Target, an NYN domain-containing protein from Blastococcus sp. TF02A_35 (possibly a single domain of it): MSSASAAAGPASAPVAAAVALLWDLDNVSVSRDDLPDLARALAALVPPQAPRIVAAHYRAYRTHRDMLAEQSFRVLCGGNQPEGTDGVLLRQARRLRRKRGIGQFVLASNDRDFARIATFGSLHVVTLDPTRLSARLRDRANAVTVLARAPAGWRTTTVEPS

Starting binder, an 81-residue miniprotein: DRPFTEADYESLRRRAERIVRRYAGTGIVPPELLAEELGYFLSQLRIQGERITADDGEDLLANFQAWLEALKRMQEAARRS

The predicted pose of the binder on its target:
């Protein structure tokens, strides 16, 4: 997109990403010792320049925000109530759609409330345990990736509707 | 949207400092907690740098202010219990 000669020095605005990563840390999580590896596995599901947004309630936010920020996550707090995290991520998805033109969302959560994203974008759901994935969210997803712990890191299996 | 610049950083820093002074003036959130949250916000802006647009920076500031308001309410609730 950048073709303006007047801006020939530095590159144009950050490359517009077609996809963003949204991570509901209160819902999709592992032990503190394993969390940095999970964060890397999730980040690997999107291009390097894609927005990486993670939200958590206050305690988890304070505990993990430094490590997550070092991995280039935009770390947001949903307050001290569980439903606050959902609201923050939903607001971010809508903003990214409107302001950045992002139409695909890779969502790490099992929570049915996120099915709403399908009204304005495509959903690629990521879960650690498909038995926890709400039916409502599964039904609205264009793809589901299961991340499972393996000896060499995280194994991914992705299913798209046939 | 246009790229996030050093001028954007300085503008957001000054605005974040004004927000912190307002919350400090209420006497409800401990000053050391406010200082910690401001430091984290500014650090996040630096870490994000070239990954974000100016609009993303504005959104981060809005989130910072909303978070300070939530902290104030949590502190108020703790005093009542």
């Amino acid at each position: 997109m950048s073709s303006a000669s007047a801006a020939a020095g530095p590159a144009s605005a950050p490359v517009a990403a077609a996809v963003a990563l949204l991570w509901d840390l209160d819902n999709v999580s592992v032990s503190r010792d394993d969390l940095p590896d999970l964060a890397r596995a999730l980040a690997a599901l999107v291009p390097p320049q894609a927005p990486r947004i993670v939200a958590a309630h206050y305690r988890a936010y304070r505990t993990h925000r430094d490590m997550l920020a070092e991995q280039s996550f935009r770390v947001l707090c949903g307050g001290n109530q569980p439903e606050g995290t959902d609201g923050v991520l939903l607001r971010q998805a809508r903003r990214l759609r409107r302001k950045r033109g992002i139409g695909q969302f890779v969502l790490a959560s099992n929570d049915r409330d996120f099915a709403r994203i399908a009204t304005f974008g495509s959903l690629h759901v990521v879960t650690l345990d498909p038995t926890r994935l709400s039916a409502r969210l599964r039904d609205r997803a264009n793809a589901v990736t299961v991340l499972a712990r393996a000896p060499a890191g995280w194994r991914t299996t992705t299913v798209e509707p046939s | 949207d246009r790229p996030f610049t050093e001028a954007d950083y300085e503008s957001l820093r000054r605005r974040a400092e004004r927000i912190v002074r307002r919350y400090a003036g209420t006497g409800i959130v401990p000053p050391e907690l406010l200082a910690e949250e401001l430091g984290y916000f500014l650090s996040q802006l630096r870490i994000q740098g070239e990954r974000i647009t100016a609009d993303d920076g504005e959104d981060l500031l809005a989130n910072f202010q909303a978070w300070l308001e939530a902290l104030k309410r949590m502190q108020e609730a703790a005093r009542r219990s």

The site centres on a target strand running from R74 to C77. Y58, Y61, R62 and R65 lie on a helix to one side, and R95, K99 and R100 on a helix to the other. The binder faces it with its second and third helices and the loop between them. All structures and outcomes here are computed, so any shift in binding is a prediction and not a measurement.

Each candidate is built on the working design, the best so far, and compared with it. Changes are always in the binder.

## Candidate 1: position 55

Binder D55, in the third helix, forms salt bridges with the target's R95 and K99. What does D to Y at position 55 do?

Prediction: Binding is much weaker, and the change is dropped. Tyrosine hydrogen bonds to R95 and rests against K99, but the salt bridges go, as does the one from binder D56 to R95. A bulky neutral ring probably suits this charged spot poorly.

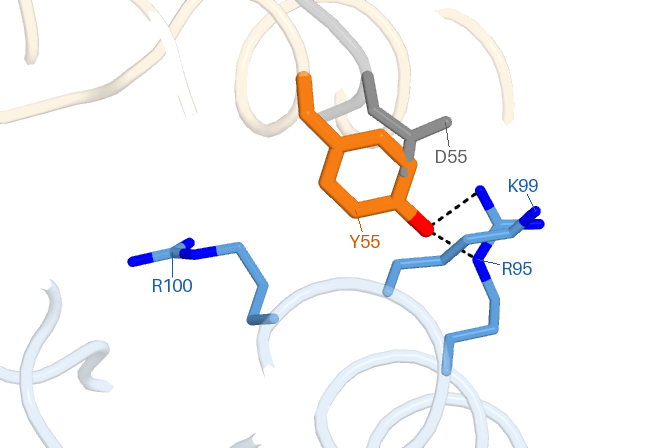
D55Y beside target R95, K99 and R100, with the old side chain gray, the new one orange and target residues blue. These views use one predicted model apiece and draw its polar contacts as dashes; the text goes by what most predictions agree on, which may be fewer bonds.

## Candidate 2: position 67

Binder W67, further along that helix, lies against the target's Y58, Y61 and C77. How does W to V at position 67 fare?

Prediction: It ranks higher and becomes the working design. Valine keeps the same partners. Binder E37 gains a hydrogen bond to target Y58, and binder N63 one to the backbone of target C77, though binder I47 leaves target A69. The smaller side chain may let the helix settle closer.

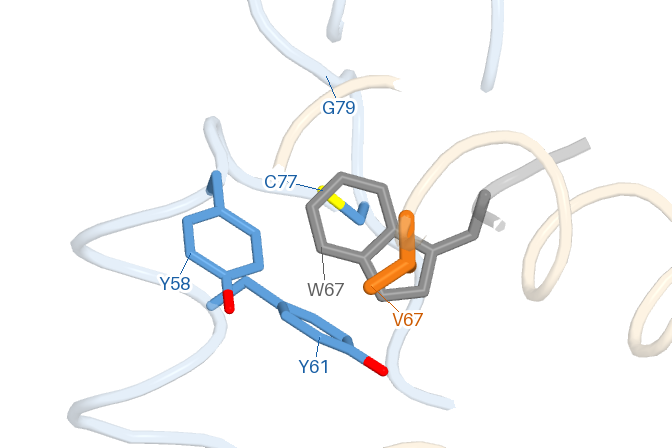
W67V with target Y58, Y61, C77 and G79.

## Candidate 3: positions 36 and 56

Binder E36, in the second helix, pairs with target R62 and R65, while binder D56 pairs with target R74, R95 and R100. What follows from E to K at position 36 with D to Q at position 56?

Prediction: Binding is weaker, so neither is kept. Lysine finds no lasting partner, and glutamine only grazes R74 and R100. Removing acids from an arginine-rich surface is the likely cost, though the two effects cannot be separated.

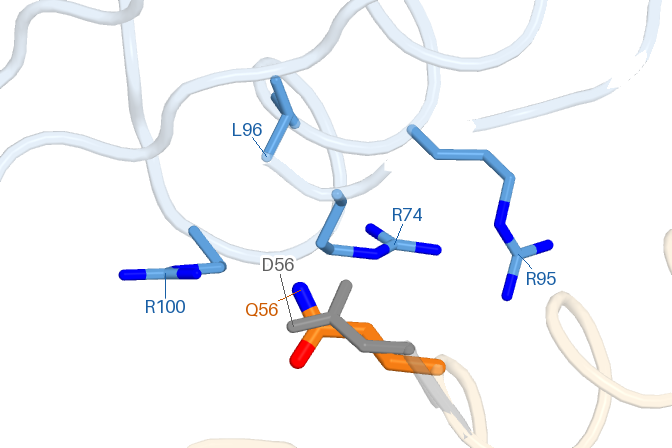
D56Q with target R74, R95, L96 and R100.

## Candidate 4: positions 36 and 73

Binder E36 bridges to target R62 and R65, and binder R73, in the third helix, just reaches target Q81. What about E to I at position 36 with R to H at position 73?

Prediction: The rank is about the same, and the working design stands. Isoleucine skims R65, and histidine skims target N80 and Q81. The salt bridges at position 36 seem dispensable, perhaps because binder E37 serves the same arginines.

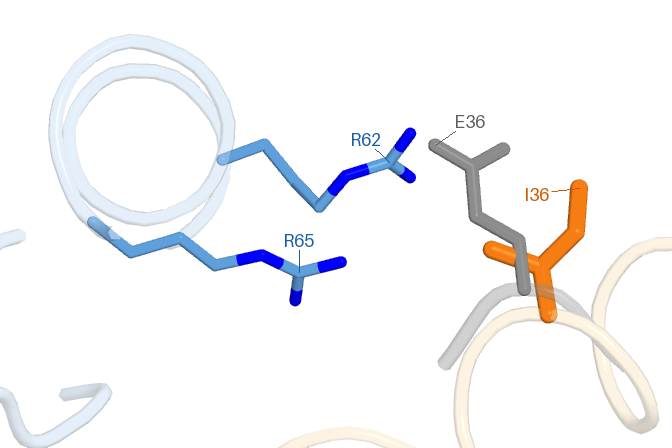
E36I with target R62 and R65.

## Candidate 5: positions 36 and 37

Binder E36 and E37 both pair with target R62 and R65, and E37 also hydrogen bonds to target Y58. What comes of E to Y at position 36 with E to Q at position 37?

Prediction: A large loss, and both are discarded. Tyrosine hardly meets R65, while glutamine hydrogen bonds to it. Read alongside candidate 4, this suggests that the arginines need at least one nearby acid, although the tyrosine may carry its own cost.

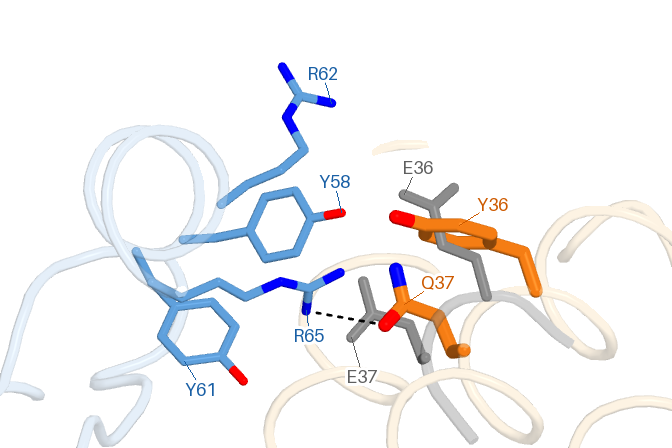
E37Q and E36Y with target Y58, Y61, R62 and R65.

## Candidate 6: positions 63 and 71

In the third helix, binder N63 touches target L76 and hydrogen bonds to the backbone of C77, and binder L71 leans on target Y58. How do N to H at position 63 and L to D at position 71 compare?

Prediction: There is little difference, and neither is adopted. Histidine preserves asparagine's contacts and adds target Y61, while aspartate hydrogen bonds to Y58. Each plausibly offers a workable substitute for what it replaces.

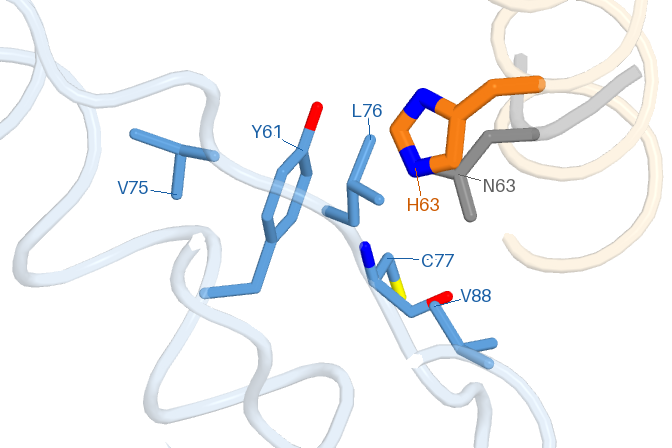
N63H with target Y61, V75, L76, C77 and V88.

## Candidate 7: positions 55 and 56

Binder D55 now pairs with target R95 and touches K99, and binder D56 pairs with target R74, R95 and R100. What is the effect of D to S at position 55 with D to E at position 56?

Prediction: Binding is stronger, and both enter the working design. Serine only brushes R95 and K99, while glutamate keeps the bridges to R74 and R100. Binder D1, P3 and T53 also pick up contacts.

Glutamate's longer reach may help, but neither change is tested alone. Since position 55 loses its charge here too, tyrosine's bulk looks the likelier problem in candidate 1.

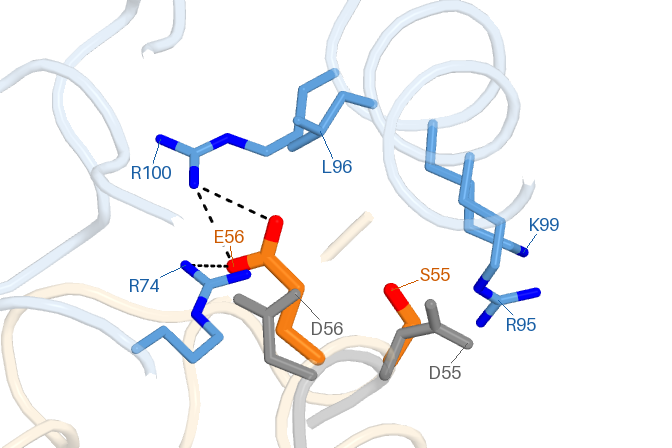
D56E and D55S with target R74, R95, L96, K99 and R100.

## Candidate 8: position 56

Binder E56 lies along target R74 and forms salt bridges with it and R100. Where does E to M at position 56 rank?

Prediction: Lower, so glutamate stays. Methionine still lies along R74 but cannot pair with either arginine. Nonpolar contact apparently does not replace the charge.

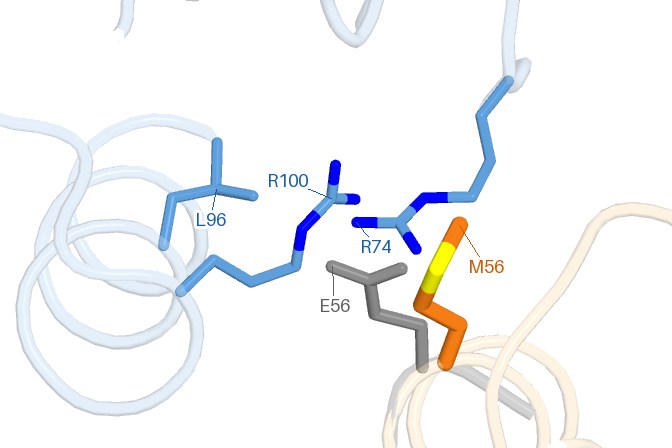
E56M with target R74, L96 and R100.

## Candidate 9: positions 51 and 71

Binder R51, in the loop, sits near the similarly charged target R52, and binder L71 touches target Y58. What happens with R to P at position 51 and L to F at position 71?

Prediction: A loss, and the pair is set aside. Proline has no stable partner, phenylalanine stays on Y58, and the binder moves on the target. Proline may distort the loop enough to outweigh any relief from repulsion, but its effect is not isolated.

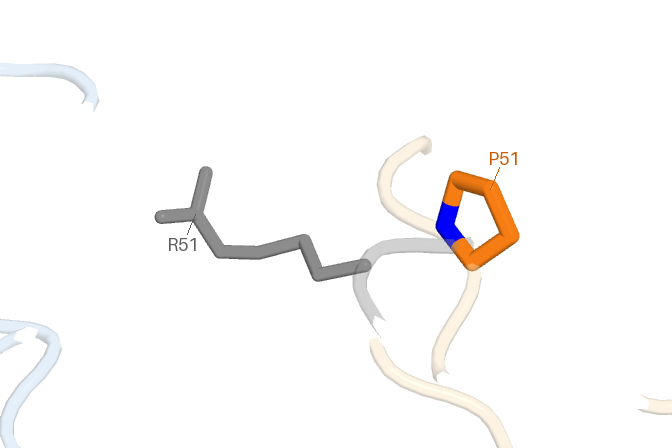
R51P with the old binder laid onto the new pose, and no target residue near enough to draw.

## Candidate 10: positions 59 and 63

Binder D59, in the third helix, pairs with target R95 and hydrogen bonds to Q92, while binder N63 holds target L76 and the C77 backbone. What do D to S at position 59 and N to G at position 63 bring?

Prediction: The candidate ranks far lower and is not kept. Serine hydrogen bonds to target R74 and Q92, glycine loses hold of the target, and the binder slides. The lost salt bridge, the lost backbone bond and glycine's tendency to loosen helices could all contribute.

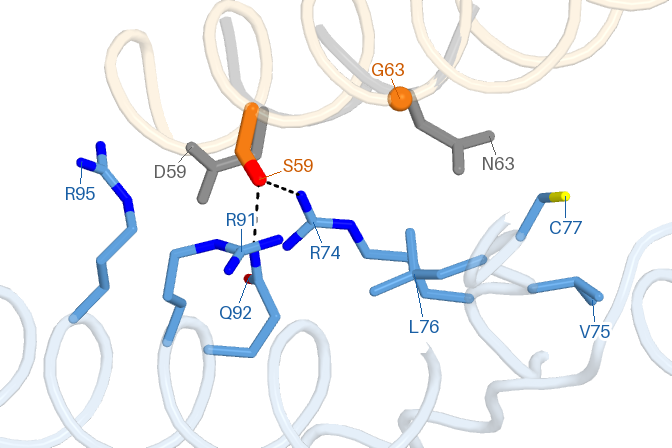
D59S and N63G with target R74, V75, L76, C77, R91, Q92 and R95.

## Candidate 11: position 63

Binder N63 meets target L76 and bonds to the C77 backbone. What does N to V at position 63 do by itself?

Prediction: Binding is much weaker, so asparagine remains. Valine touches L76 and C77, but its side chain cannot hydrogen bond. That bond is probably what matters, since histidine retained it in candidate 6 with no evident penalty.

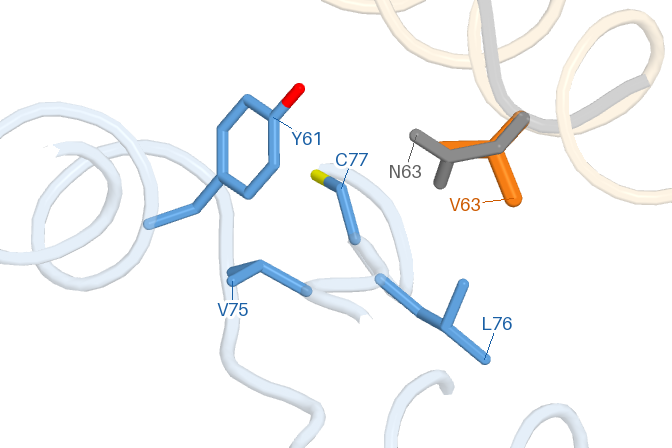
N63V with target Y61, V75, L76 and C77.

## Candidate 12: position 56

Binder E56 is paired with target R74 and R100. How does E to L at position 56 turn out?

Prediction: The loss is large, and leucine is rejected. It touches R74 without the salt bridges, and the binder changes position. Its branched shape may fit less easily than flexible methionine, adding to the cost of the missing charge.

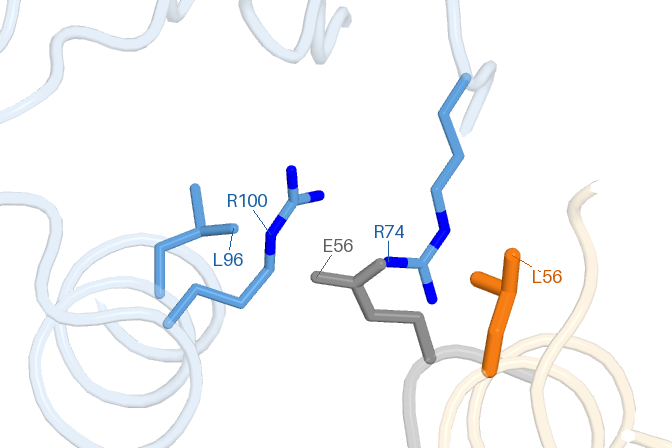
E56L with target R74, L96 and R100.

## Candidate 13: positions 40 and 70

Binder Y40, in the second helix, rests on target R65 and hydrogen bonds to its backbone. Binder A70, in the third, touches target Y58 and G79, and its backbone bonds to N80. What results from Y to F at position 40 with A to L at position 70?

Prediction: A gain, and both join the working design. Phenylalanine nestles among target Y61, R65, A69 and V75, while leucine covers Y58, G79 and N80. Binder Q44 and Q48 gain hydrogen bonds to the target backbone at V75 and S72, respectively. Better nonpolar packing is a likely reason, with the credit belonging to the pair.

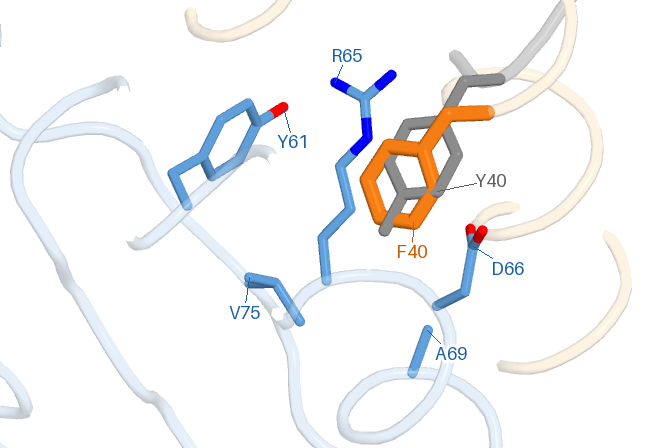
Y40F with target Y61, R65, D66, A69 and V75.

## Candidate 14: positions 59 and 63

Binder D59 pairs with target R95, and binder N63 touches target L76 and hydrogen bonds to Y61 and the C77 backbone. What about D to S at position 59 with N to K at position 63?

Prediction: Binding is far weaker, and the working design is unchanged. The binder lands in a different arrangement, with serine unengaged and lysine against target D129 and P130. Removing an acid and adding a base probably makes this positive site less welcoming.

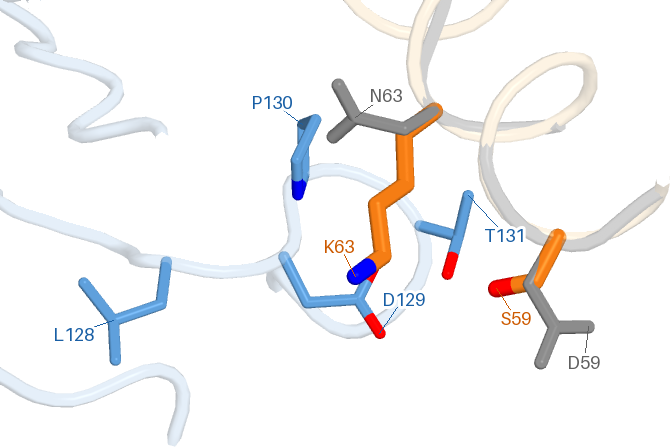
N63K and D59S with target L128, D129, P130 and T131, the old binder laid onto the new pose.

## Candidate 15: positions 71 and 74

Binder L71 and M74, late in the third helix, both touch target Y58. How do L to K at position 71 and M to E at position 74 fare?

Prediction: The rank holds roughly level, and neither is carried forward. Both still touch Y58, and lysine adds a hydrogen bond to it while approaching the positive target R62. This edge seems to tolerate charged side chains.

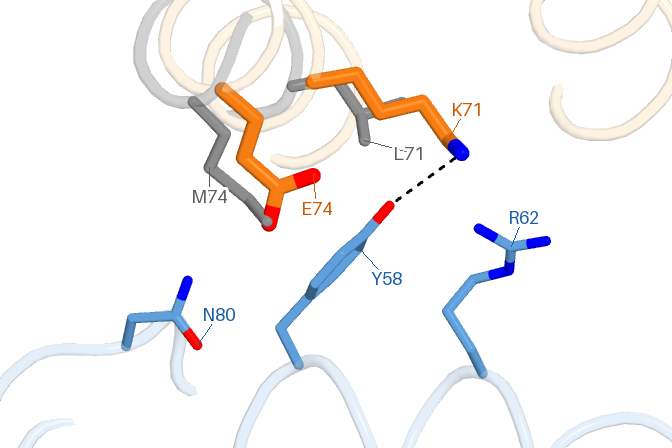
L71K and M74E with target Y58, R62 and N80.

## Candidate 16: positions 40 and 48

Binder F40 sits among target Y61, R65, A69 and V75, and binder Q48, in the same helix, bonds to the backbone of target S72 and F73. What follows from F to M at position 40 with Q to N at position 48?

Prediction: No clear change, so the working design stays. Methionine keeps only R65, and asparagine lightly meets S72, F73 and R74. The contacts do not explain why so little is lost.

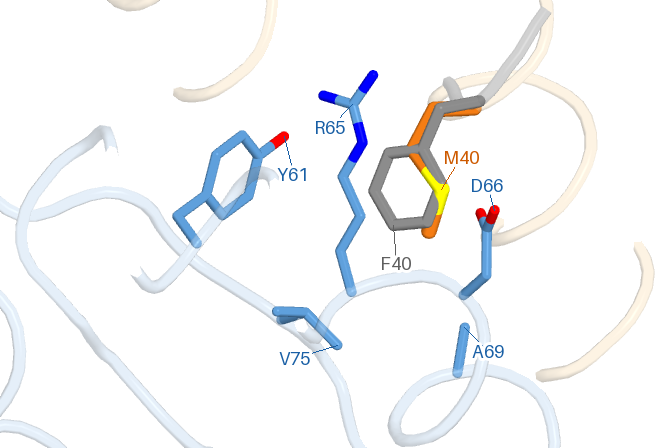
F40M with target Y61, R65, D66, A69 and V75.

## The resulting design

Candidate 13 is the best overall, carrying Y40F, D55S, D56E, W67V and A70L. Its predicted binding is much stronger than the starting binder's, and its interface is modelled with confidence.

Final sequence: DRPFTEADYESLRRRAERIVRRYAGTGIVPPELLAEELGFFLSQLRIQGERITASEGEDLLANFQAVLELLKRMQEAARRS

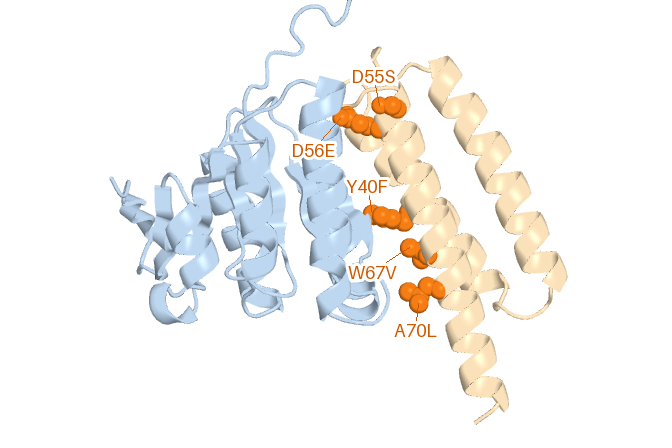
The whole final complex, with the target pale blue, the binder pale orange and side chains that differ from the start as orange spheres.

## What this target wants

The predictions favor acids facing the target's arginines: glutamate at binder position 56 for R74 and R100, and at least one acid at positions 36 and 37 for R62 and R65. Aspartate at position 59, facing R95, also looks worth keeping, though it is only ever changed together with position 63. That position favors a side chain able to hydrogen bond to the target's C77 backbone, such as asparagine or histidine.

Around the target's Y58 and Y61, the predictions favor compact valine over tryptophan at position 67, and phenylalanine at 40 together with leucine at 70. Position 55 can be small and neutral, at least beside glutamate at 56, and positions 71 and 74 appear flexible in what they accept.

The predictions argue against tyrosine at 55, nonpolar side chains at 56, valine at 63 and removing both acids at 36 and 37. Proline at 51 and glycine or lysine at 63 also merit caution, though each appears only alongside another change.